# Fitting a nanobody to an ATPase surface

The target is an ATPase, or possibly one domain of it. The site combines a short helical stretch with neighboring loops that expose proline, valine and aromatic side chains.

Target sequence: MKQRSQSERVRPARWSPFAVEPIHNRYRQPDKAPAASCCPVCGAVYLKGRWLWRSPPPGATSLICSACQRAADQMPAARIHLSGDFEAAHREEILTLARHREADLRADHPMERIMAVESTSSGTDILTTGFHLARDIGHAIHHAFHGHLTFDYGNAETELHVKWSR

The binder is a nanobody, a single antibody domain with three binding loops, CDR1 to CDR3.

Starting sequence: QVQLVESGGGVVQAGGSLRLSCAASGSGFYIIEMAWYRQAPGNVRRLVAAIRMANGKTNYEDSVRGRFTISRDNAENTVSLQMNSLKPEDTAIYYCNVRFLEIGTLERGDSWGQGTQVTVSS

All structures here are computed, and every statement about binding comes from a prediction rather than a measurement. Residues are numbered sequentially along each chain, not by an antibody scheme. Each variant is made from, and compared with, the best design so far, called the template. Edits are always to the binder.

## Around target F18 and the helix

With K57F, in CDR2, predicted binding is weaker. The original lysine lies against target F18, whereas the phenylalanine variant has no reliable docked position. Pairing two aromatic rings sounds attractive, but lysine's flexible carbon chain may fit beside this ring more easily.

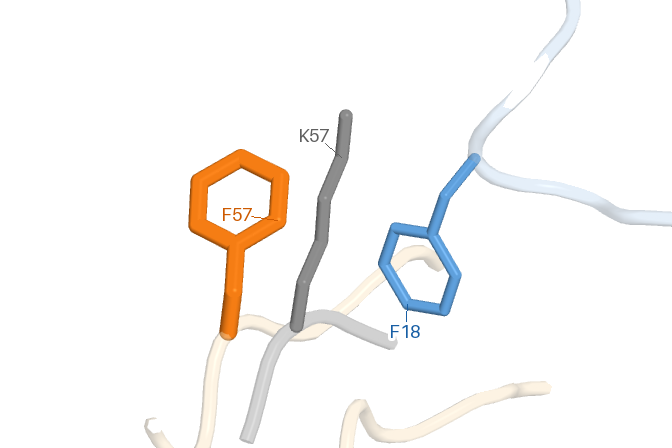
K57F beside target F18, with the old side chain in gray, the new one in orange and target residues in blue. The close-ups each come from a single predicted structure, whose polar contacts are dashed; only those that persist from model to model count as bonds in the text.

I32W/I103F/R108Y is predicted to diminish binding sharply. In the template, I32 of CDR1 touches target A72. In CDR3, I103 grazes target P40 and V41, while R108 rests on target W15 and Q74 and hydrogen-bonds to the latter. The variant cannot be placed with confidence. The new rings may crowd the interface, though no single edit can be blamed.

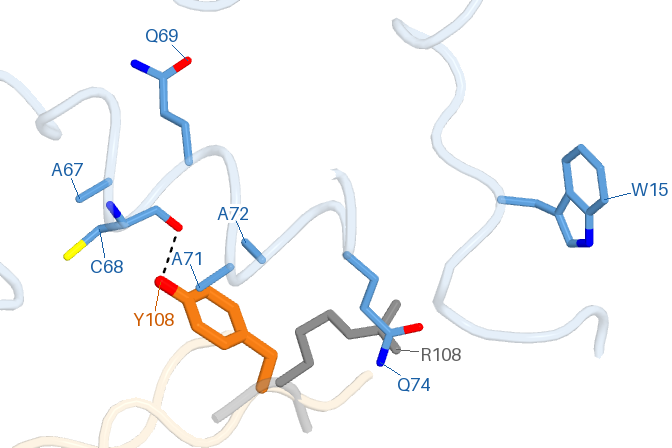
R108Y with target W15, Q74 and helix residues including A71 and A72.

N59K, in CDR2, leaves predicted affinity about the same, so the template stays. Both side chains contact target F18, and the hydrogen bond to the backbone of target P17 survives. Lysine adds packing against P17 but brings its positive charge near target R14, and these effects may cancel.

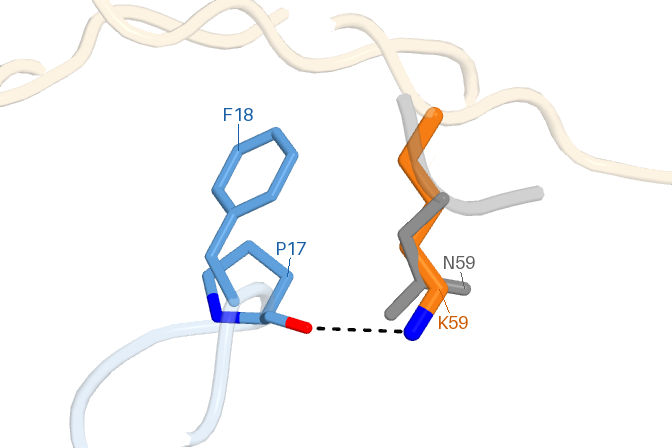
N59K next to target P17 and F18.

## The V41 patch and the helix face

The CDR1 edit Y30M makes predicted binding much weaker. Tyrosine covers a hydrophobic patch formed by target P40, V41 and I64, and with methionine no convincing complex emerges. The patch seems to favor a broad, rigid ring over a flexible nonpolar chain.

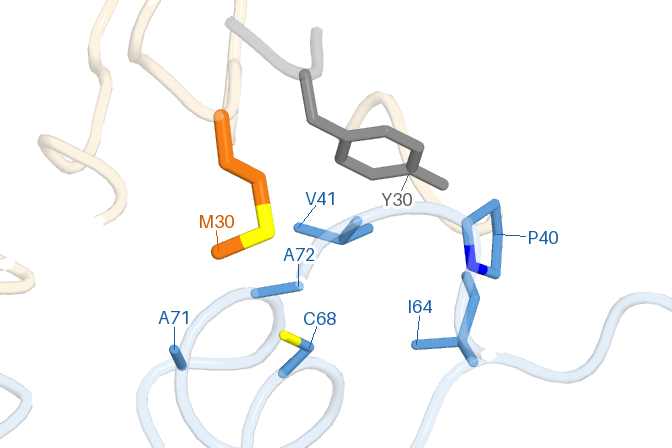
Y30M at target P40, V41 and I64.

For R52Y/F100L/L106M, predicted affinity is lower. R52, in CDR2, lies against target F18 and forms a salt bridge with target D73. In CDR3, F100 has no consistent target contact, and L106 meets target C68, A71 and R113. The variant's placement is uncertain. Tyrosine cannot make the salt bridge, which is one possible cost, but the edits are not separated here.

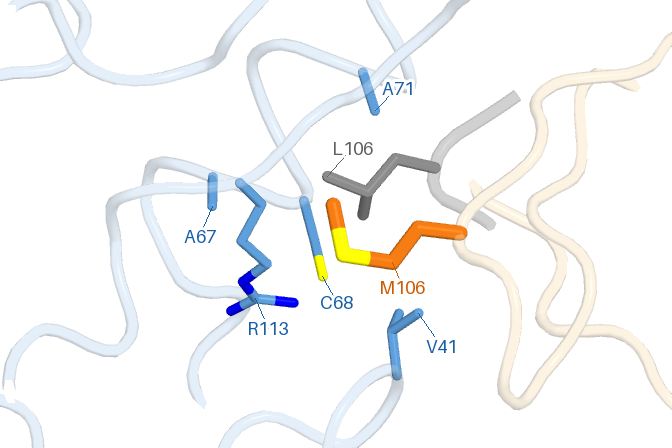
L106M near target A67, C68, A71 and R113.

L101R/I103T/G109Y, all in CDR3, is predicted to bind more weakly. L101 normally sits on target A71 and A72, I103 brushes target P40 and V41, and G109 makes no lasting contact. No dependable arrangement is found for the variant. A charge facing small nonpolar residues could be costly, as could losing a flexible glycine.

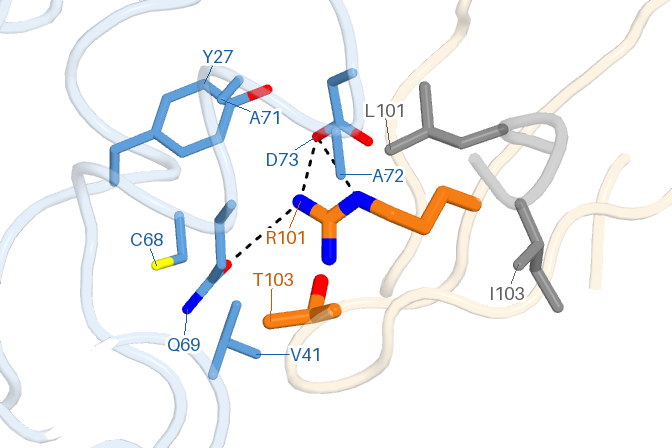
L101R and I103T with target V41, C68, A71, A72 and D73.

## The Q74 edge and the flanking loops

T58V/E102G/R108Y is predicted to boost binding, and it becomes the template. Before and after, binder position 58 in CDR2 only skims target F18, and position 102 in CDR3 only skims target V41. Y108 stays against target Q74 but gives up arginine's hydrogen bond to it and the packing on target W15.

These contacts do not explain the gain, and no edit can claim it alone. Since R108Y also appears in I32W/I103F/R108Y, that earlier loss probably owes more to the accompanying edits.

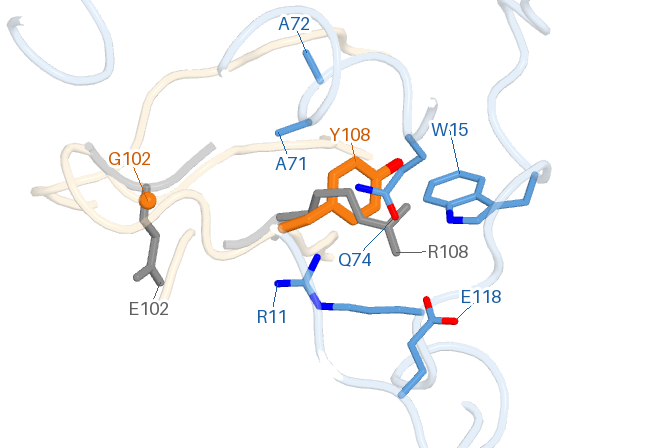
R108Y and E102G with target W15, A71, A72 and Q74.

With Y30S, predicted affinity is far lower. Tyrosine's contacts with target P40, V41 and I64 give way to a complex too uncertain to interpret. Serine keeps a hydroxyl but lacks the ring, so this result and Y30M together suggest that the aromatic surface is what matters.

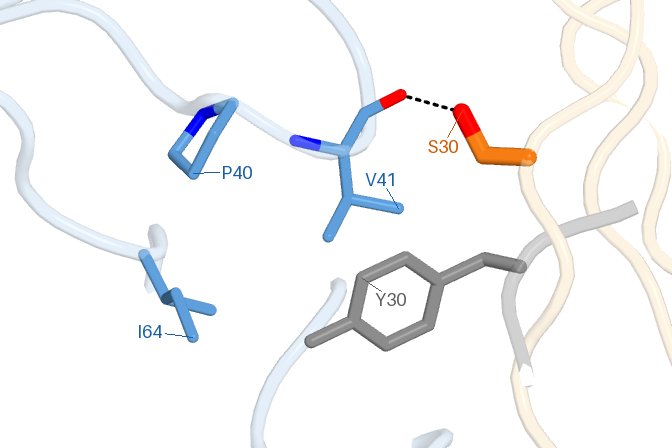
Y30S facing target P40, V41 and I64.

S111G, at the base of CDR3, makes essentially no difference to predicted binding and is not kept. Neither serine nor glycine holds a steady contact with the target, consistent with a position outside the interface.

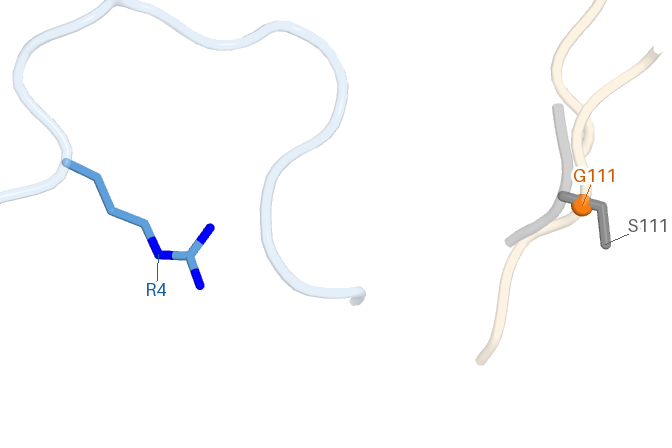
S111G shown with target R4.

## The S16 to F18 loop

Predicted binding is much weaker for Y30P/E33D/G109D. In the template, Y30 covers the target's V41 patch, E33 of CDR1 hydrogen-bonds to target S16 and touches F18, and G109 has no regular partner. The variant finds no trustworthy fit. Earlier results make the missing tyrosine a likely cause, but this combination says little about the other edits.

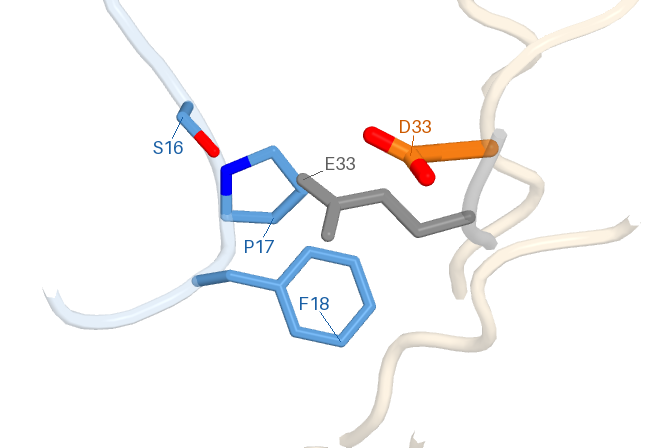
E33D, as part of Y30P/E33D/G109D, near target S16, P17 and F18.

E33D alone is predicted to bind more tightly and joins the template. Aspartate keeps the negative charge on a side chain one carbon shorter. It loses the hydrogen bond to target S16 but now meets P17 as well as F18, and binder R99, in CDR3, also gains contact with P17. The shorter acid may let this target loop settle closer. A helpful edit can evidently hide inside a losing combination.

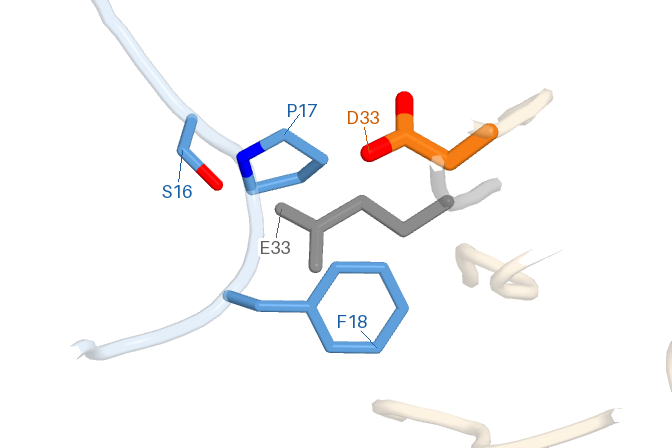
E33D on its own beside target S16, P17 and F18.

At the same position, D33V lowers predicted affinity. Valine retains contact with target F18 but not P17. Elsewhere, binder R99 loses hydrogen bonds to target S16 and the A72 backbone, and binder D110 leaves target W15. The acid may help position R99, a job a nonpolar side chain would do poorly.

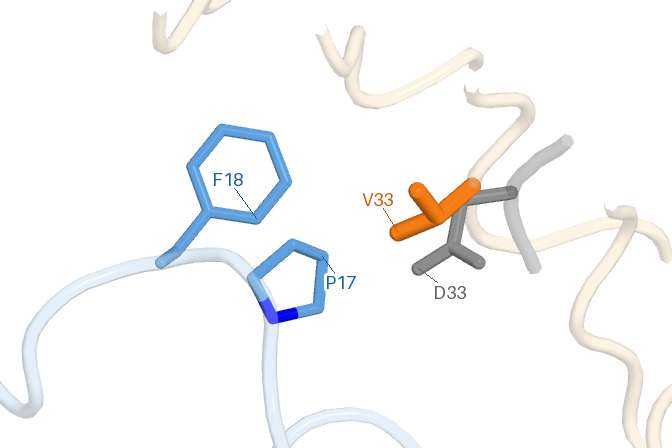
D33V against target P17 and F18.

## CDR3 between target V41 and R113

R52Q/G104F/L106Q is predicted to diminish binding greatly. In the template, R52 contacts target F18, G104 in CDR3 makes a backbone-to-backbone hydrogen bond with target V41, and L106 leans on target C68 and R113. The variant's binding geometry is unresolved. Lost charge at 52, bulk at 104 and a polar amide at 106 could each contribute.

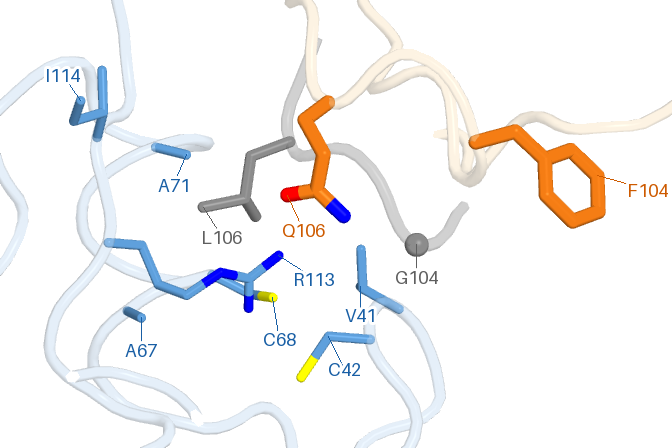
L106Q and G104F, with the variant laid onto the template's pose, near target V41, C42, C68 and R113.

G104L gives weaker predicted binding. Leucine reaches target C42, but the backbone hydrogen bond to V41 disappears. Having no side chain, glycine probably allows a close approach or a backbone bend that larger residues resist, and the new contact does not appear to compensate.

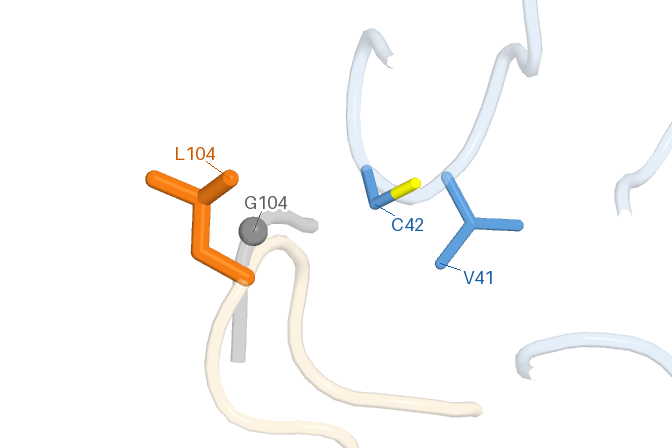
G104L beside target V41 and C42.

For D33W/G102D/Y108F, predicted affinity is much lower. W33 keeps aspartate's contacts with target P17 and F18 and adds a hydrogen bond to target D73. D102 loses glycine's faint touch on target V41. F108 moves to target A71 and A72, whereas Y108 in the current template contacts target Q74 and hydrogen-bonds to the W15 backbone.

The whole binder shifts. Its R52 gains a hydrogen bond to target Q69, but its Y30 leaves target V41, K57 leaves target F18, and R99 loses its bond to target S16. The bulky tryptophan may force this movement, though the other edits could share responsibility.

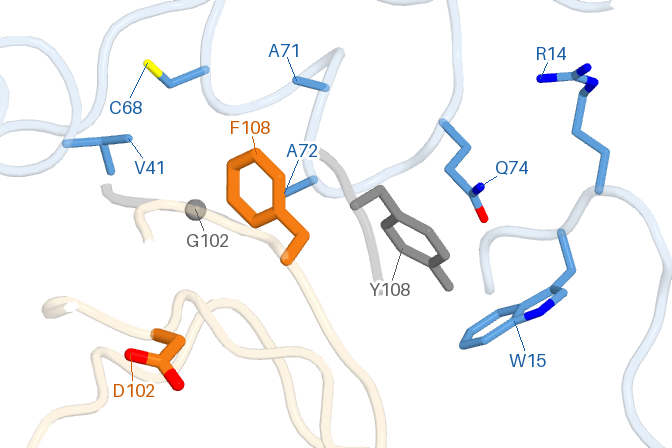
Y108F and G102D with target W15, V41, A71, A72 and Q74.

## Both sides of the helix

With L106M alone, predicted binding is stronger, and the edit is carried forward. The template's leucine touches target C68 and R113. Methionine keeps both and extends to target A67, A71, M115 and T129. The binder shifts, and its R99 and D110 come away from target W15.

A longer, unbranched chain seems to follow this surface well enough to outweigh those losses. The result also suggests that methionine was not the problem in R52Y/F100L/L106M, although the template has changed since then.

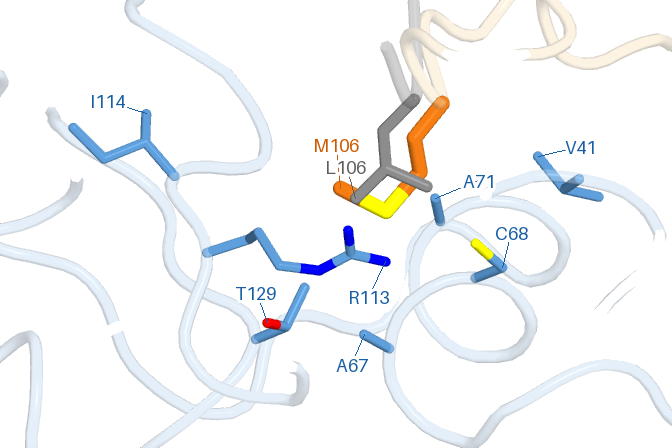
L106M among target A67, C68, A71, R113 and T129.

The CDR1 variant I32M is predicted to bind far more weakly. Isoleucine contacts target A72, and methionine reaches target I64 as well. The binder moves, bringing its Y108 onto target A72 and pulling its M106 off target T129. The contact changes hardly account for so large a drop, but a compact, branched side chain here may help seat the binder.

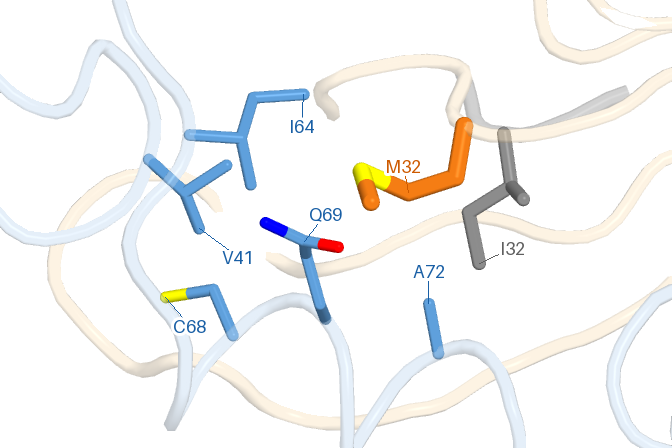
I32M near target V41, I64, C68 and A72.

## The whole interface

The best design is E33D/T58V/E102G/L106M/R108Y. Its predicted binding is far stronger than that of the starting nanobody, and its interface is modelled with confidence.

Final sequence: QVQLVESGGGVVQAGGSLRLSCAASGSGFYIIDMAWYRQAPGNVRRLVAAIRMANGKVNYEDSVRGRFTISRDNAENTVSLQMNSLKPEDTAIYYCNVRFLGIGTMEYGDSWGQGTQVTVSS

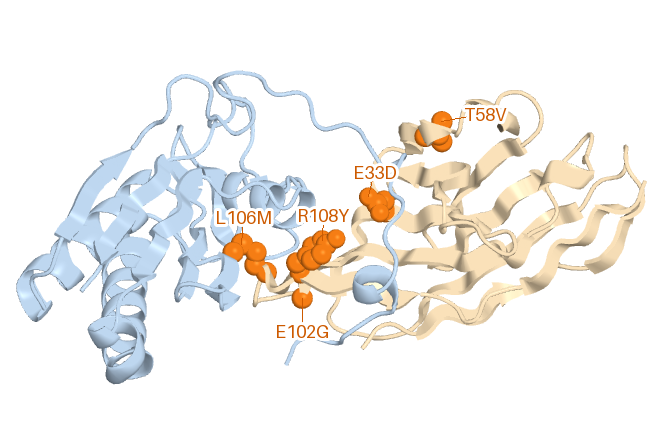
The final complex, with the target in pale blue, the binder in pale orange and side chains that differ from the start as orange spheres.

On the target's P40/V41/I64 patch, the predictions favor tyrosine at binder position 30, along with glycine at 104 for the backbone hydrogen bond to V41. Along the helix, they favor nonpolar side chains of particular shapes: compact isoleucine at 32 and long, flexible methionine at 106. Binder L101 covers the helix too, and Y108 meets target Q74, though both positions are tested only in combinations.

At target P17 and F18, the preferred residue is a short acid at binder position 33, surrounded by the binder's L47, A50, R52, K57, N59 and R99. N59 and R99 also hydrogen-bond to the target backbone, at P17 and A72 respectively. The roles of L47, A50 and R99 rest on modelled contacts alone, since none is edited.

The predictions argue against removing the ring at 30, lengthening 32, making 33 nonpolar, putting phenylalanine at 57 or adding bulk at 104. A new contact is not enough to raise predicted affinity, so each edit needs to be judged by what it does to the rest of the interface.